Engineer: How does a binder hold a site where greasy side chains lie between charged ones and exposed loop backbone? The target is the molybdopterin synthase sulfur carrier subunit from Bacillales, and the design is a 70-residue minibinder.

Target sequence: MNKILFFAHLRDEVGEESVQLEVAGKTVAEVKAIVAEQYKVAKLDTAMTAINEEFAPNEEVIQDGDVIALIPPVSGG

Starting binder: SEFTREDVEYLEKALERAIRKRVEEWRANGEGVDLSESELIRAAYEEIKQKYADSPFMQKIIDEAYEEMQ

Computed backbone of the complex, before any changes:
Amino acid sequence: MNKILFFAHLRDEVGEESVQLEVAGKTVAEVKAIVAEQYKVAKLDTAMTAINEEFAPNEEVIQDGDVIALIPPVSGG
Amino acid sequence: SEFTREDVEYLEKALERAIRKRVEEWRANGEGVDLSESELIRAAYEEIKQKYADSPFMQKIIDEAYEEMQ
């Protein structure tokens, strides 16, 4: 079980500050796709991700108990 | 909505960790052996700040993380 934290406008789009999902063994990219589909959130592919307060790439594999923060890109990018 | 104070505090911690991790990577690769720890931290900060060059918001948080490391 993994806790997913939503930052800034992502909280509004999901309607929650956080959710819990069974995503251990999935990559960060797969988690973003699952969340985008399940909660109807657009453009998560560009979101920054942190795992346990450390930035993580899309290829990183989620472990059981990991806390995943989804952070929208901030301007300009 | 906007980034909350809690969001910003989280980002600051994550950015400080990114700076330290970058320094540790350089040390592990034998790079910057003639540089002090503070010089390596400064170089990592500048590199990460360049990554977010188009984001004044991230630039400000990166600066705050660096200041906390001084």

Analyst: It has to cover nonpolar surface while leaving polar groups with partners. Here the binder's first helix runs across target Phe7 and Phe55, with target Arg11, Glu53 and Glu54 alongside, and its later helices meet target Met48 and Val74. Every structure and binding outcome here comes from computer prediction, not measurement.

Engineer: Is the D7E mutant predicted to bind less well than the starting design?

Analyst: No, comparable binding is predicted. Like Asp7, the binder's longer Glu7 rests on target Phe7, hydrogen-bonds to the Ala8 backbone and forms a salt bridge with Arg11. Binder Glu2 adds a backbone hydrogen bond to that arginine, to no evident benefit. The start remains the working design.

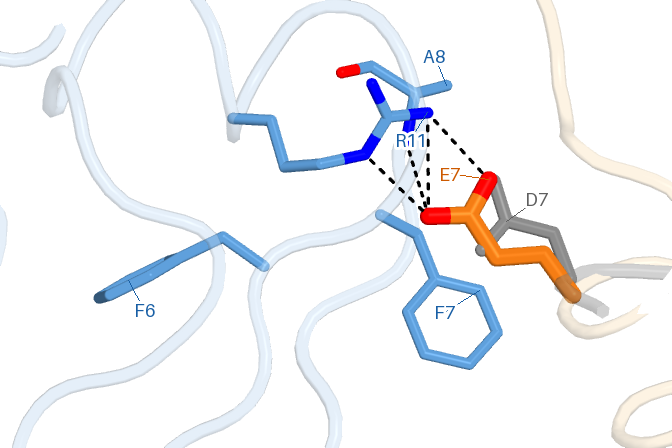
D7E beside target Phe7, Ala8 and Arg11, with the old side chain gray, the new one orange and target residues blue. Dashes in these pictures mark polar contacts in a single prediction; the text goes by what most predictions agree on, which may be fewer bonds.

Engineer: Good or bad for predicted binding: D7E/A14V/Y52F?

Analyst: Neither, by prediction, so the swaps are dropped. Binder Glu7 again keeps the aspartate's contacts. Val14 reaches target Glu53 as well as Phe55, but binder Leu11 loses Phe55. Binder Phe52 lies against target Met48 as the tyrosine does, suggesting that the hydroxyl is dispensable.

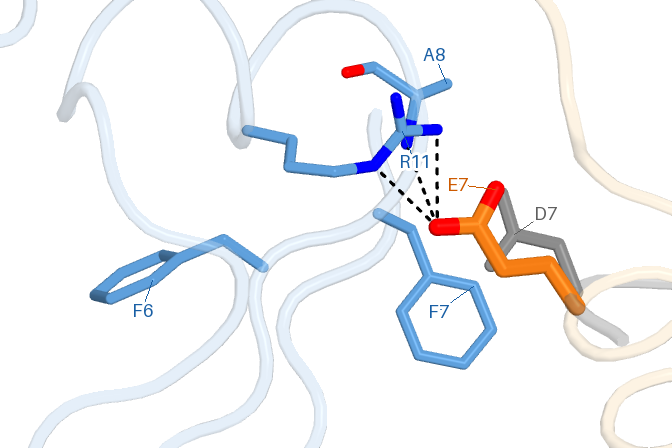
D7E with target Phe6, Phe7, Ala8 and Arg11.

Engineer: Should E2T/F3W/M58I go into the affinity-maturation round?

Analyst: No, it seems to undermine predicted binding. Binder Phe3 nestles among target Phe7, Ala8, Ile71, Pro72 and Val74, while the bulkier tryptophan misses Phe7 and Val74. Binder Ile58 keeps target Met48 but, unlike methionine, misses Val74. Binder position 2 hardly reaches the target either way. Poorer nonpolar fit is a plausible cause, though no single swap can be blamed.

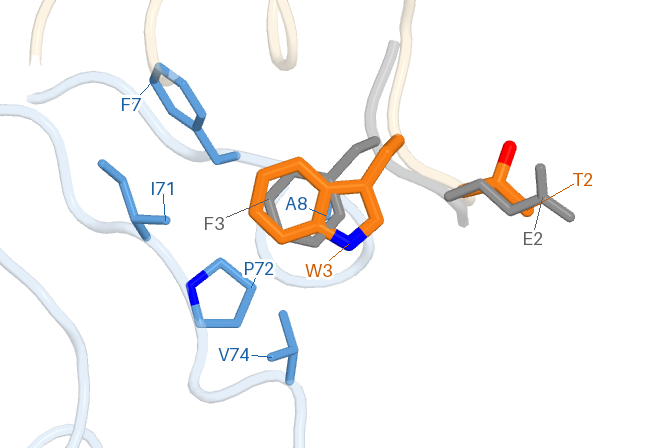
F3W and E2T with target Phe7, Ala8, Ile71, Pro72 and Val74.

Engineer: Would you expect A18V/D54A/M58K to help this binder engage the target?

Analyst: No, it is expected to hinder engagement severely. Binder Val18 gains contact with target Phe55, and Ala54 gives up only a glancing touch on the target's tail. Lys58 keeps target Met48 but loses Val74, and binder Tyr52 comes away from Met48. I suspect the charge placed on a greasy patch, where it would be costly to shed water.

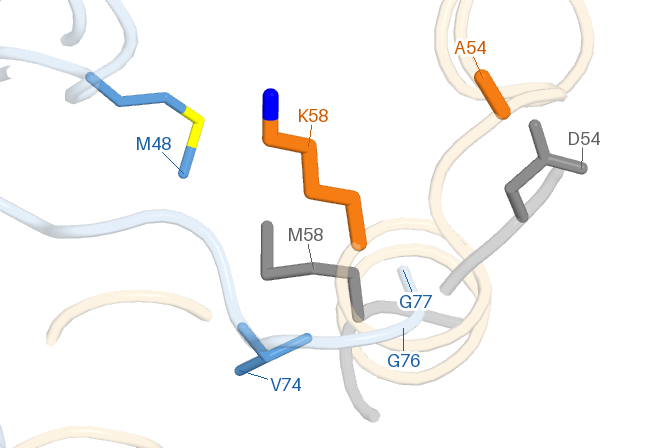
M58K and D54A with target Met48, Val74, Gly76 and Gly77.

Engineer: Rate K21E/Y52L/S55R as a modification to predicted binding.

Analyst: Neutral, most likely, so the working design stands. Binder Glu21 turns a salt bridge with target Glu54 into a meeting of like charges. Leu52 still covers target Met48. Binder Arg55 trades serine's packing and hydrogen bond at target Val74 for Met48 contact and a bond to the Thr46 backbone. Binder Met58 loses Val74 but gains target Phe55, so gains may offset losses.

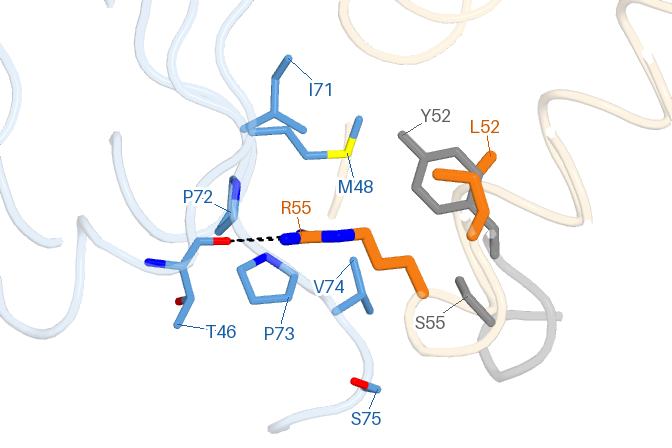
S55R and Y52L with target Thr46, Met48 and the stretch from Ile71 to Ser75.

Engineer: Is S1R/Y52T/S55A predicted to bind less well than the working design?

Analyst: Yes, much weaker binding is predicted. Binder Arg1 keeps the backbone pairing with target His9 but loses serine's hydrogen bonds to Asp12. The smaller Thr52 and Ala55 have no lasting hold on target Met48 and Val74, and binder Phe3, Phe57 and Met58 all lose Val74 too. The interface appears to loosen in several places at once.

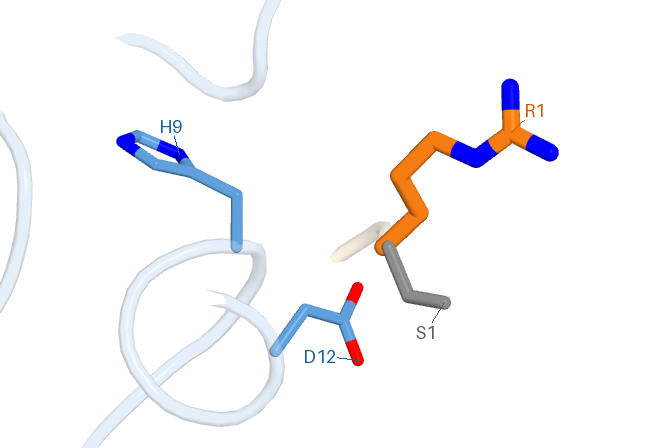
S1R with target His9 and Asp12.

Engineer: Good or bad for modelled binding: L15F?

Analyst: Good, the prediction says, and this mutant becomes the working design. Binder residue 15, in the first helix, lies against target Phe55 before and after. With no new partner, the contacts alone don't explain the gain, though an aromatic ring may cover Phe55 more fully than leucine can.

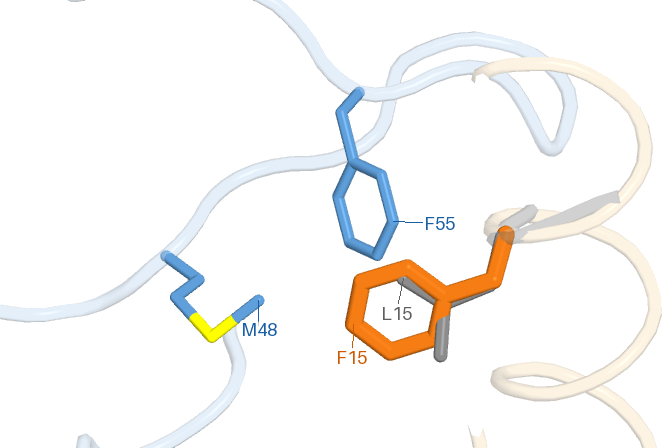
L15F with target Met48 and Phe55.

Engineer: Should E2D/L11F/Y52K go into affinity maturation?

Analyst: No, it is predicted to undermine binding badly. Binder Asp2 stays peripheral. Phe11 keeps target Ile71 but exchanges leucine's Phe55 contact for Phe7, which binder Phe3 loses, perhaps through crowding. Binder Lys52 leaves target Met48 for Phe55, bringing charge to another nonpolar surface. Either change could be responsible.

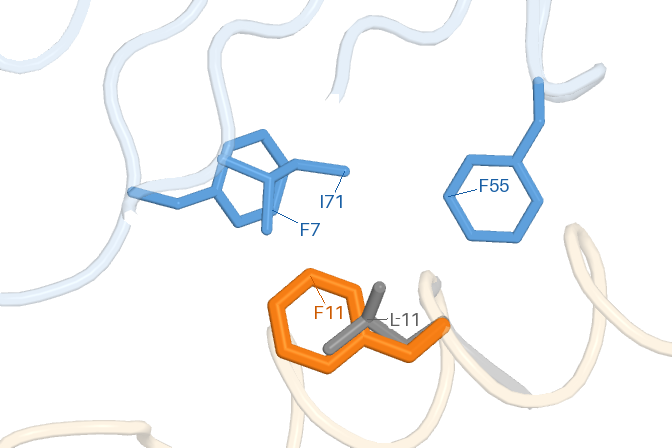
L11F with target Phe7, Phe55 and Ile71.

Engineer: Would you expect K13M/R17L/K21E to help engagement?

Analyst: No, I would expect it to hinder. In the working design, binder Lys13 and Arg17 form salt bridges with target Glu53, and Lys21 with Glu54. All these go, along with Arg17's hydrogen bond to the target Asn52 backbone, and Glu21 sets acid against acid. Since K21E is tolerated in an earlier combination, I infer that losing the charges around Glu53 may matter more.

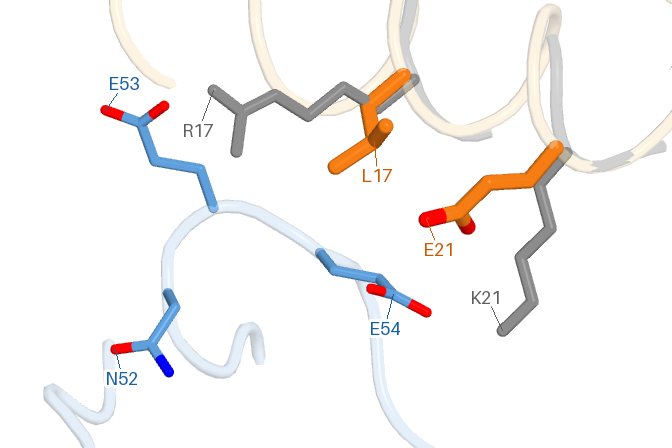
R17L and K21E with target Asn52, Glu53 and Glu54.

Engineer: How would you rate S1K/F3Y/R17E?

Analyst: Very harmful to predicted binding, most likely. Binder Lys1 keeps the backbone bonds to target His9 and Asp12 but loses serine's additional bond to Asp12. Tyr3 retains the ring's contacts and hydrogen-bonds to the target Pro72 backbone. Binder Glu17 abandons target Glu53 and sits near Glu54, while binder Lys13 also loses its salt bridge. Repulsion probably contributes, but the swaps can't be separated.

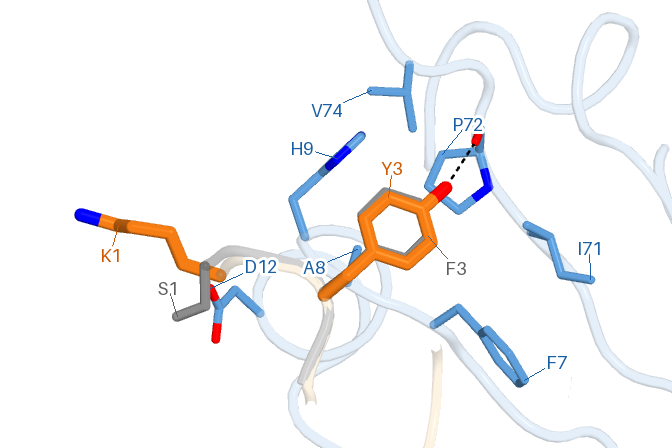
F3Y and S1K with target Phe7, His9, Asp12, Pro72 and their neighbours.

Engineer: Is weaker binding predicted for P56R?

Analyst: No, comparable binding is expected, and the proline stays. Binder Pro56, at the start of the third helix, touches target Gly76, whereas arginine finds no stable partner. The binder's Lys13 salt bridge to target Glu53 also lapses, so neither contact looks essential by itself.

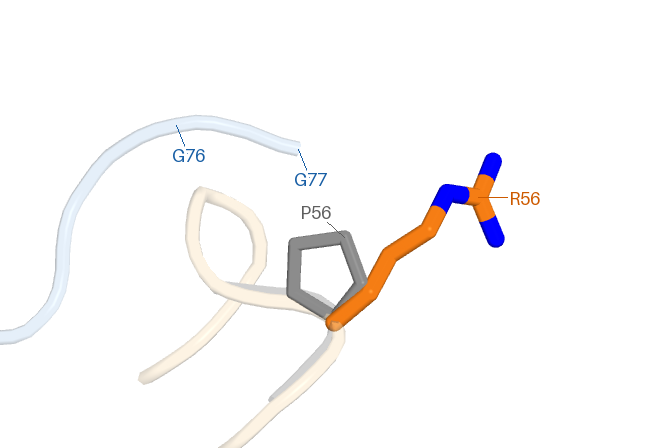
P56R with target Gly76 and Gly77.

Engineer: Is K21R good or bad for predicted binding?

Analyst: Neither, as modelled, so the lysine is kept. Both binder side chains make the salt bridge to target Glu54, and arginine's broader charged group finds nothing extra.

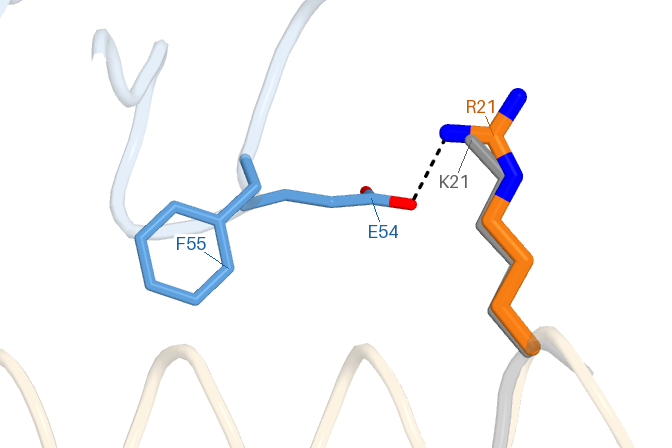
K21R with target Glu54 and Phe55.

Engineer: Should F3Y, on its own, go into affinity maturation?

Analyst: No, it seems to weaken predicted binding. Binder Tyr3 gains the hydrogen bond to the target Pro72 backbone, but here loses Phe7 and Ile71. Satisfying the hydroxyl may compromise the ring's seating, although those contacts survive in the earlier Tyr3 mutant. An added hydrogen bond need not be a net gain.

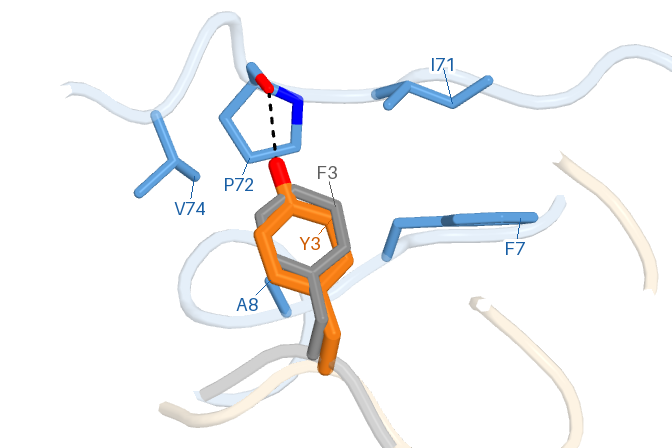
F3Y with target Phe7, Ala8, Ile71, Pro72 and Val74.

Engineer: Would you expect Y10K to help the binder engage?

Analyst: No, it is expected to hinder engagement. Binder Tyr10 spans target Phe7, Ala50, Glu53 and Ala69 and hydrogen-bonds to the Glu53 backbone. Lysine touches only target Leu5 and Phe7. A flexible, charged chain apparently cannot replace a ring that both covers nonpolar surface and secures a backbone group.

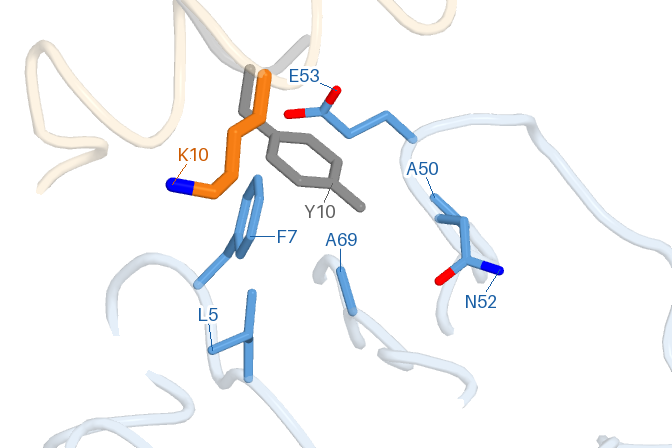
Y10K with target Leu5, Phe7, Ala50, Asn52, Glu53 and Ala69.

Engineer: Rate Y10W/A14W/D54Q for predicted binding.

Analyst: Very harmful, most likely. The mutant has no reliably modelled placement, so I can't describe new contacts. In the working design, binder Tyr10 and Ala14 sit a helical turn apart, the alanine against target Phe55, and binder Asp54 pairs its backbone with target Gly76. Two tryptophans may overfill that helix face, but this is conjecture.

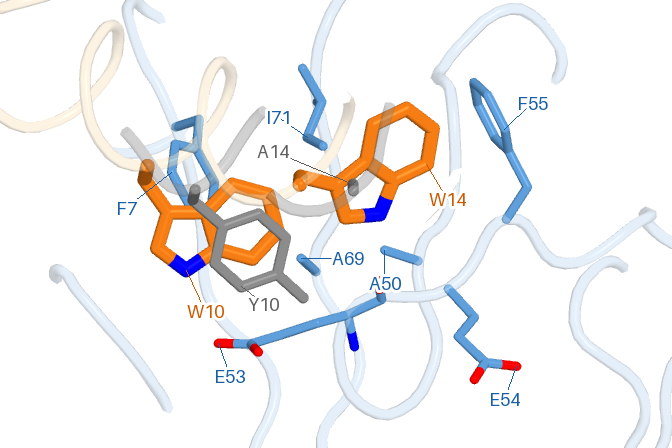
Y10W and A14W with target Phe7, Ala50, Glu53, Phe55 and nearby residues.

Engineer: Is the D7I mutant expected to bind less well?

Analyst: Yes, far weaker binding is predicted, and the model settles on no trustworthy arrangement. Isoleucine can supply neither the binder aspartate's salt bridge to target Arg11 nor its hydrogen bond to the Ala8 backbone. Since glutamate keeps both and is tolerated, the carboxylate is probably what counts.

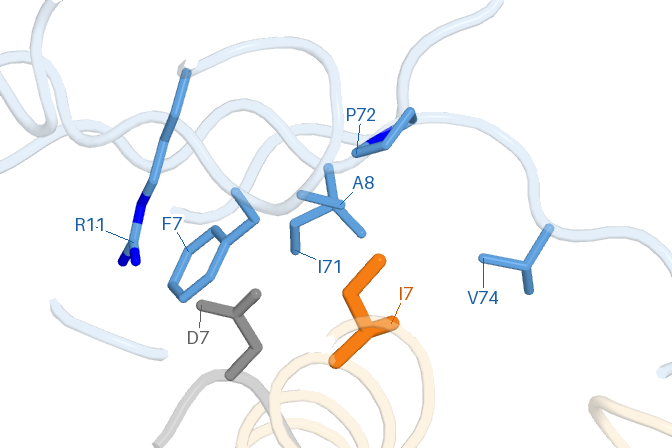
D7I with target Phe7, Ala8, Arg11, Ile71, Pro72 and Val74.

Engineer: Good or bad for computed binding: K13R/Y52F/M58F?

Analyst: Good, by prediction, and all three swaps enter the working design. Binder Arg13 keeps the salt bridge to target Glu53 and also lies against it, while Phe52 stays on target Met48. Binder Met58 contacts just target Val74 in the preceding design, but Phe58 reaches Met48, Ile71, Pro73 and Val74. Binder Arg17 loses its bond to the target Asn52 backbone. The wider nonpolar coverage is an attractive explanation, though no mutant isolates it.

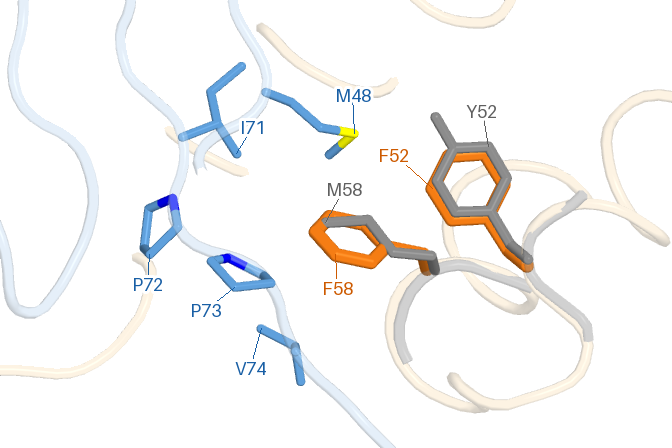
M58F and Y52F with target Met48, Ile71, Pro72, Pro73 and Val74.

Engineer: Which design is best overall?

Analyst: That one, carrying K13R/L15F/Y52F/M58F. It is predicted to bind far better than the start, with a confidently modelled interface.

Final binder: SEFTREDVEYLERAFERAIRKRVEEWRANGEGVDLSESELIRAAYEEIKQKFADSPFFQKIIDEAYEEMQ

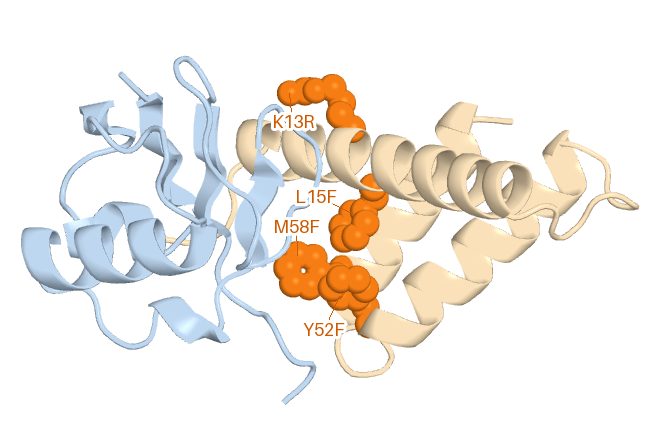
The whole final complex, with the target pale blue, the binder pale orange and side chains that differ from the start as orange spheres.

Engineer: So what does this target want from a binder?

Analyst: The predictions favor well-fitted nonpolar side chains flanked by matched charges. Single swaps give the firmest evidence: phenylalanine at binder position 3 between target Phe7 and the Ile71 to Val74 stretch, an acid at 7 facing target Arg11, tyrosine at 10 reaching the target Glu53 backbone, and phenylalanine at 15 on target Phe55.

Combined swaps suggest, less firmly, keeping binder Ser1 by target Asp12, Leu11 and a small residue at 14 by target Phe55, and positive charges at 13 and 17 by target Glu53. They also favor a sizeable hydrophobic residue at 52 and phenylalanine at 58 over the target's Met48 and Val74 patch. Binder positions 21 and 56 look more forgiving.

The changes to avoid, on these predictions, are removing the acid at 7, enlarging the ring at 3 or putting lysine at 10. Lysine at 52 or 58, an acid at 17 and paired tryptophans at 10 and 14 are also suspect, each appearing only in combinations predicted to bind far worse.